# Recognizing a mixed polar and aromatic surface on SpoVG

The bacterial protein SpoVG, a putative septation protein, poses a problem of mixed chemistry. The site considered here spans strands, loops and a helix, and it sets aromatic rings among amides and charges of both signs. A binder must cover nonpolar surface while compensating the polar groups it separates from water.

Target sequence: MEITDVKVFPVEEERLKAYVTIIIDNCFLVREIKVINGNSGYFVAMPSKKRKDGTYRDLAHPINQDTRDRLEKVIMDAYWKRMEEIKKEPAGEVKQEKGENSEPEPELAH

Starting sequence of the 88-residue minibinder: SRQRKIRILQAYIRVFEKLAKKILTDKDVKRIERLNKKLYKVILRLIGKKDAKEYQGIVDDAKNGVSAETTMMRVIRLLMRIIKRLRQ

Predicted starting complex, target first:
Amino acid sequence: MEITDVKVFPVEEERLKAYVTIIIDNCFLVREIKVINGNSGYFVAMPSKKRKDGTYRDLAHPINQDTRDRLEKVIMDAYWKRMEEIKKEPAGEVKQEKGENSEPEPELAH
Amino acid sequence: SRQRKIRILQAYIRVFEKLAKKILTDKDVKRIERLNKKLYKVILRLIGKKDAKEYQGIVDDAKNGVSAETTMMRVIRLLMRIIKRLRQ
Repeated sequence: MEITDVKVFPVEEERLKAYVTIIIDNCFLVREIKVINGNSGYFVAMPSKKRKDGTYRDLAHPINQDTRDRLEKVIMDAYWKRMEEIKKEPAGEVKQEKGENSEPEPELAH
Repeated sequence: SRQRKIRILQAYIRVFEKLAKKILTDKDVKRIERLNKKLYKVILRLIGKKDAKEYQGIVDDAKNGVSAETTMMRVIRLLMRIIKRLRQ
């Protein structure tokens, strides 16, 4: 299994730092991956949904640690690269890449 | 002892790794909750306050909407890092 594309959509929030979309093996797309600055450092969260018991459960996720670590490294490397690109650009030029491709999801009714 | 600490942490890792490979039931989620309560105390008593604080930060993130699966993988990573340090 290979991550064949990564697109990072940074956001201006304290904890949630970016939405991320990946393509696996040029044929499978996963949206709503998140880069989070958590209480014990940065990490990658998979798309998830709140269940009736109040817990959040992933909709798609790695099932072994090696895959989790490889996926997280690829995504975090892409995140830091994107943040460096933003620092080097004049403020007006970044708007197209950041704002237009943001993927905020509406809350699902339950 | 250092080796006893390693064996205890490895036991937790083995349980979490098995759970990570399956579709979790409600019983599995309750088991994870019980294991997490015990694990905080184990880390605090056997390892130290710094690692227990890091563990608590992971748990606090779960209270802020981070999923059970993501939380479990973050805990495994913390435990593996502690074990690596104990072996040095």

All complex structures here are computed, and binding effects are judged from those models rather than measured. Each design carries one replacement in the binder and is compared with the parent sequence, meaning the best design up to that point.

## Contacts at Q65 and the N39 loop

Carrying I76L, the binder is predicted to bind about as well as the parent sequence. In binder helix 4, isoleucine packs against Q65 of the target helix. Leucine, branched one carbon farther out, only grazes it, and the backbone hydrogen bond from binder M73 to Q65 disappears. These local losses seem to cost little, and I76 stays.

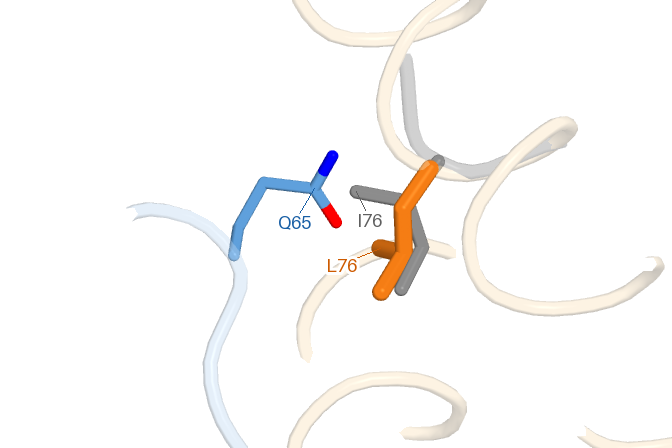
I76L beside target Q65, with the old side chain gray, the new one orange and target residues blue. Only one of the repeated predictions is pictured each time, with dashes for its possible hydrogen bonds; the text goes by what most predictions agree on, which may be fewer bonds.

Predicted affinity following G57H falls below that of the parent sequence. The glycine, in binder helix 3, lies lightly against target loop residues N39 and S40. Histidine packs on both and hydrogen-bonds to the N39 backbone and to S40, but binder E54 loses its bond to the S40 backbone. The ring may disturb an existing fit by more than its new bonds repay. Glycine is retained.

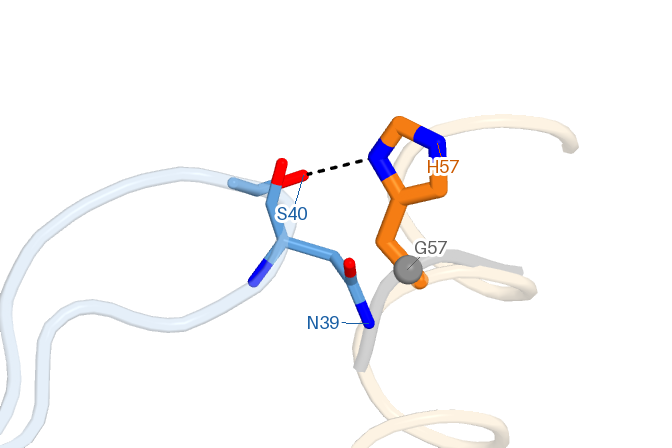
G57H with target N39 and S40.

## The charged strand around R57 and D58

If you make E69R, predicted binding goes up. The original glutamate in helix 4 forms a salt bridge with target R57 and a hydrogen bond to the D58 backbone, but also sits close to the negative charge of D58. Arginine gives up those bonds, keeps the packing on target D58 and H61, and hydrogen-bonds to H61.

Target R57 finds other partners, a salt bridge with binder D26 and a backbone hydrogen bond with binder L24, although its packing with binder L24 and S67 is lost. So is the backbone bond between binder A68 and target Y56. Relief of charge repulsion, with R57 still paired, plausibly explains the gain. E69R enters the parent sequence.

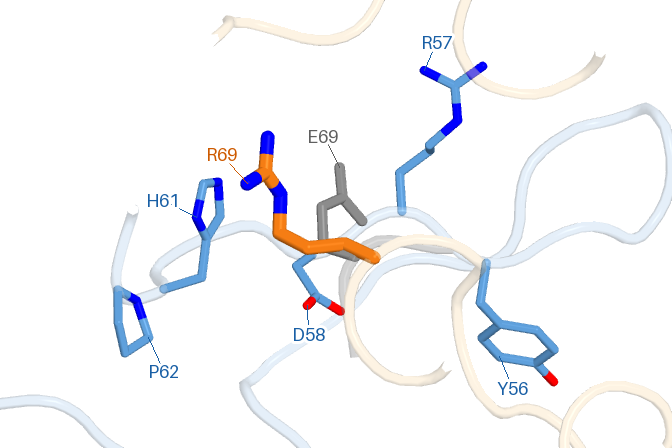
E69R with target Y56, R57, D58, H61 and P62.

## Helix 4 against F43 and the target helix

With R74A in place, the target is predicted to be engaged far worse than by the parent sequence. The binder's arginine packs on F43, in a target strand, whereas the alanine design yields no reliable binding arrangement. A methyl group presumably cannot replace a long side chain lying against an aromatic ring, though new contacts cannot be assessed. R74 stays.

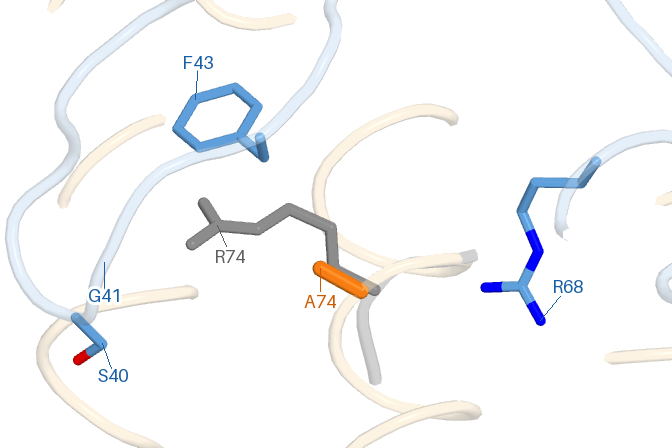
R74A with target S40, G41, F43 and R68.

Following M73L, the binder is expected to bind much less tightly. Methionine, also in helix 4, packs on target N64, Q65 and R68 and makes a backbone hydrogen bond with Q65. Leucine keeps only the R68 contact, and binder M80 also loses its packing on Q65. The shorter, branched side chain apparently cannot reach across the start of the target helix. Methionine is kept.

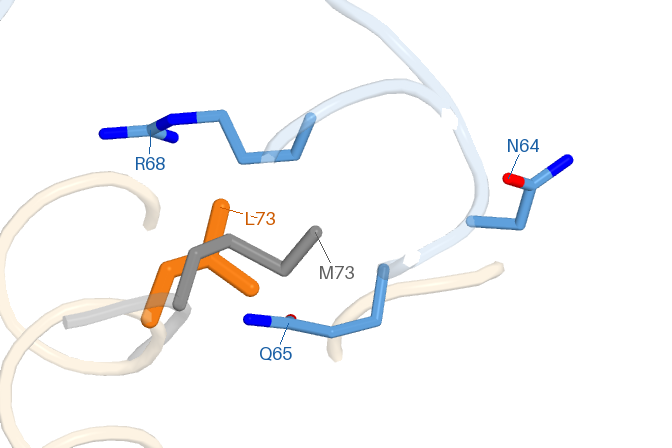
M73L with target N64, Q65 and R68.

For R77K, modelled binding persists essentially unchanged. Arginine at this helix 4 position forms salt bridges with target D69 and E72. Lysine retains the bridge to E72 and packs against D69, suggesting that either long, positive side chain suits this acidic patch. The parent sequence keeps R77.

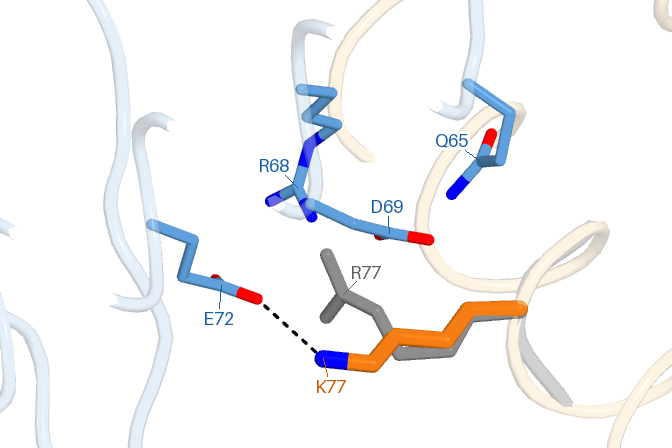
R77K with target Q65, R68, D69 and E72.

Carrying M73F, the binder is probably about as strong as the parent sequence. Phenylalanine preserves methionine's packing on target N64, Q65 and R68 and its backbone bond to Q65, and extends to P62 and I63. Set beside leucine, this suggests that spanning N64 and Q65 matters, while further coverage adds little. M73 remains.

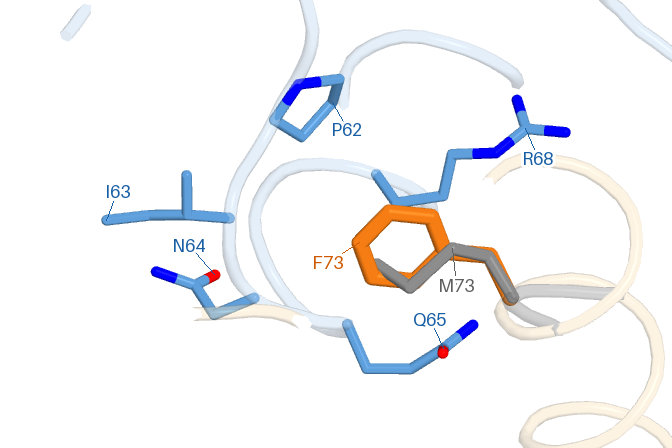
M73F with target P62, I63, N64, Q65 and R68.

## Around R15, Y56 and F43

Computed affinity following D61V decreases relative to the parent sequence. The aspartate in binder helix 3 forms a salt bridge with target R15, hydrogen-bonds to N39 and its backbone, and packs on G38, N39 and F43. Valine merely brushes N39 and F43. Its hydrocarbon side chain offers neither charge nor hydrogen-bond acceptors, which likely accounts for the decline. D61 is retained.

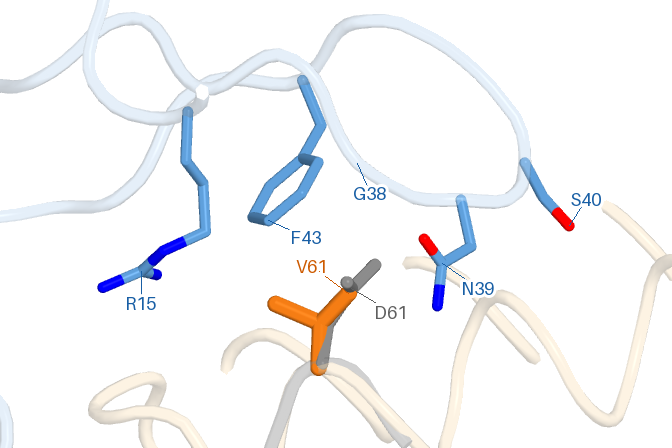
D61V with target R15, G38, N39, S40 and F43.

If you make N64F, predicted binding stays about where it is. This binder loop residue packs on target R15 as either asparagine or phenylalanine. An aromatic ring can interact favorably with arginine, but no advantage emerges here, and the asparagine stays.

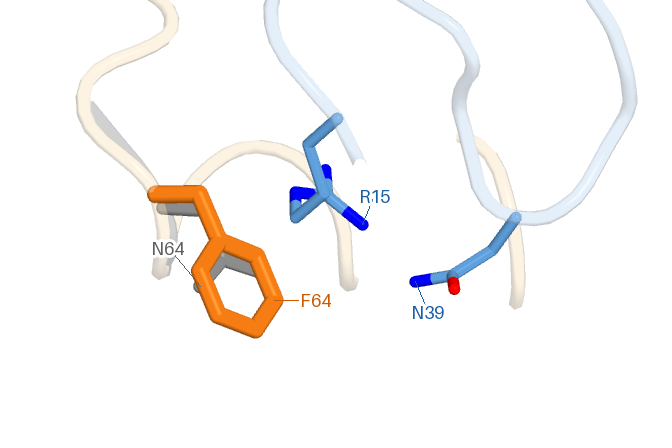
N64F with target R15 and N39.

With A68V in place, the modelled binder engages the target about as well as the parent sequence does. Alanine in helix 4 has only marginal contact with target Y56. Valine packs on target T55 and restores the backbone hydrogen bond with Y56, while binder S67 regains its packing on target R57. However, binder D26 now lies near target D53, a like-charge pairing that may offset these gains. A68 is kept.

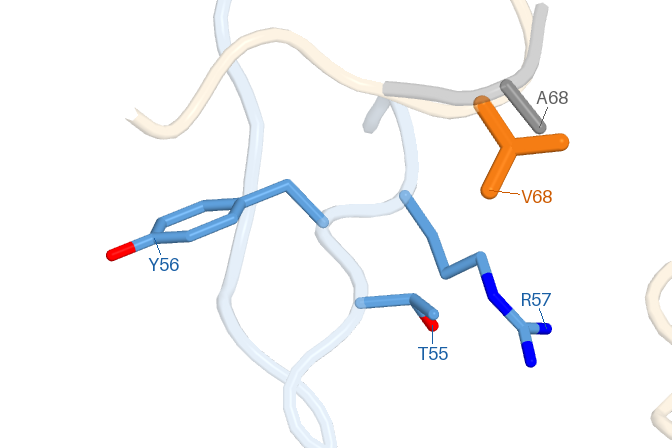
A68V with target T55, Y56 and R57.

Following V66I, the binder is predicted to bind more tightly. This residue, in the loop before helix 4, packs on target F43 both before and after. Isoleucine retains valine's branching and adds a carbon, so it may fill the space beside the ring better, though no new packing partner appears. The gain comes despite binder D26 approaching the like charge of target D53. V66I joins E69R in the parent sequence.

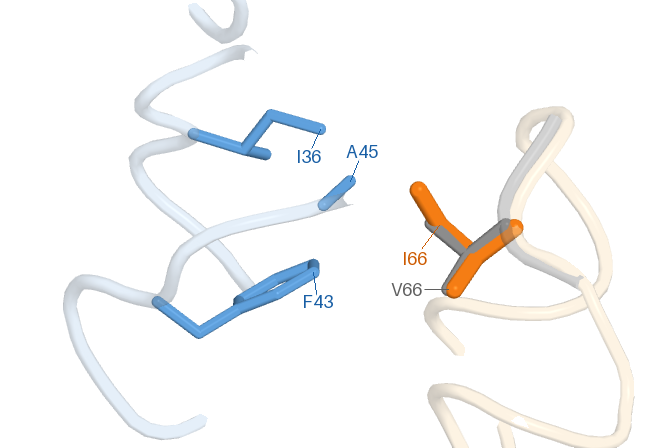
V66I with target I36, F43 and A45.

## Helices 3 and 4 between S40 and E72

For I58E, predicted binding deteriorates sharply. Both isoleucine and glutamate at this helix 3 position make only glancing contact with target S40. Binder G57 gains a backbone hydrogen bond with target N39, but in helix 4, T70 loses its hydrogen bond to target R68 and M73 its packing on target Q65. These distant effects suggest that the charge disturbs how the binder's helices sit together. I58 stays.

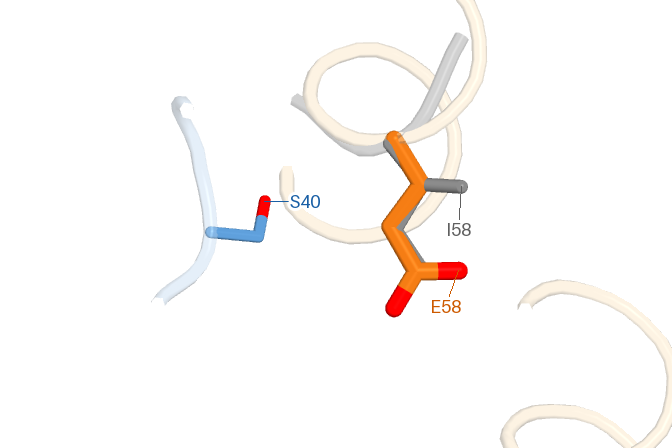
I58E with target S40.

Carrying R77L, the binder is probably weaker than the parent sequence. Leucine packs on target D69 and removes a like-charge approach to target R68, but forfeits the salt bridges with D69 and E72. Binder R74 now lies near R68, and binder T70 loses its hydrogen bond to that residue. Since lysine is tolerated, positive charge appears to be the useful property here. R77 is retained.

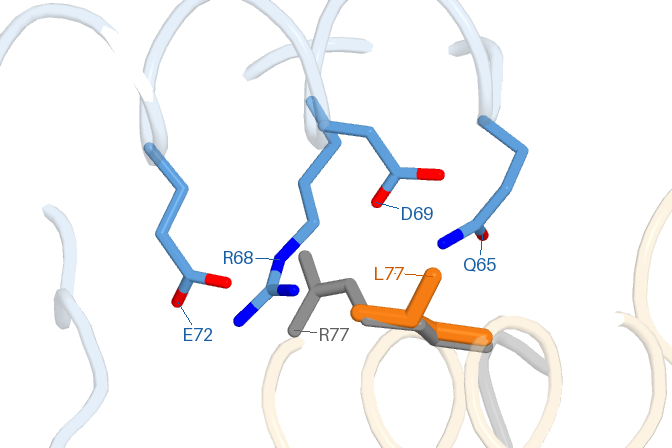
R77L with target Q65, R68, D69 and E72.

Modelled affinity following R74H drops far below that of the parent sequence. Histidine still packs on target F43 and adds a hydrogen bond to target E72, while binder G57 gains a backbone bond with target N39. These contacts do not explain the loss. Histidine is shorter than arginine and mostly neutral, so reach or charge may be missing. The arginine is kept.

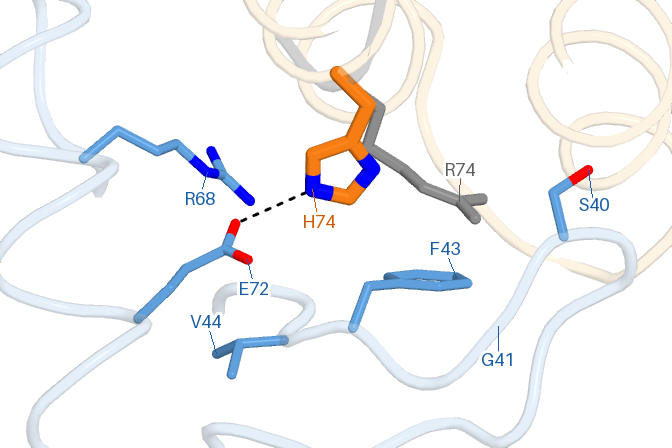
R74H with target S40, G41, F43, V44, R68 and E72.

If you make Y55L, computed binding goes up. Neither tyrosine nor leucine at this helix 3 position makes lasting contact with the target, so the interface offers no direct explanation. Leucine favors helical structure and might improve the binder's own packing. Y55L is carried into the parent sequence.

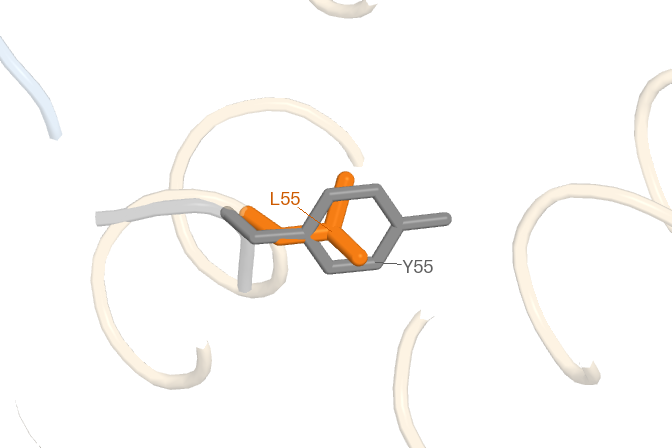
Y55L in the binder, with no target residue close enough to be drawn.

With R74Q in place, the target is predicted to be engaged less well than by the parent sequence. Glutamine keeps arginine's packing on target F43 and hydrogen-bonds to target E72. Binder G57 gains a backbone bond with target N39, and binder I66 reaches target I36. Again, added contacts do not account for the outcome. Alanine, histidine and glutamine all lack arginine's length and stable positive charge, and these designs cannot separate the two properties. R74 remains.

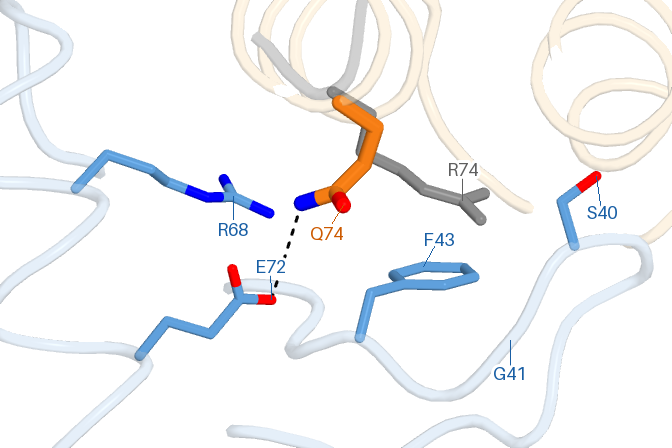
R74Q with target S40, G41, F43, R68 and E72.

## The interface as a whole

The best design carries Y55L/V66I/E69R. It is predicted to bind far better than the starting sequence, with a confidently modelled interface.

Final sequence: SRQRKIRILQAYIRVFEKLAKKILTDKDVKRIERLNKKLYKVILRLIGKKDAKELQGIVDDAKNGISARTTMMRVIRLLMRIIKRLRQ

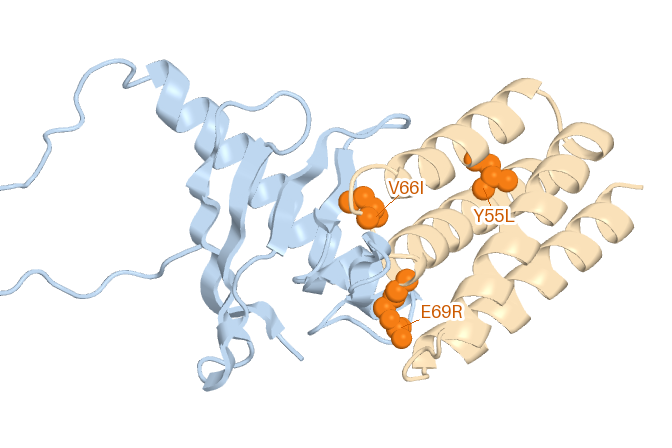
The final complex, with the target pale blue, the binder pale orange and the side chains that differ from the start as orange spheres.

The predictions favor a binder that surrounds target F43, with isoleucine at binder position 66 and arginine at 74, alongside the unvaried T70. They favor methionine or phenylalanine at 73 to span target N64, Q65 and R68. Charges follow the local surface: aspartate at binder position 61 for target R15 and N39, arginine at 69 beside target D58 and H61, and arginine or lysine at 77 for the acidic patch of target D69 and E72. Behind these contacts, leucine is favored at binder position 55 and isoleucine at 58, while 64, 68 and 76 tolerate the replacements tried.

The models argue against histidine in place of binder G57, an acid at 58 or 69, leucine at 73, shorter neutral residues at 74, and hydrocarbon side chains in place of the charges at 61 and 77. On this surface, an extra contact or hydrogen bond does not by itself predict tighter binding.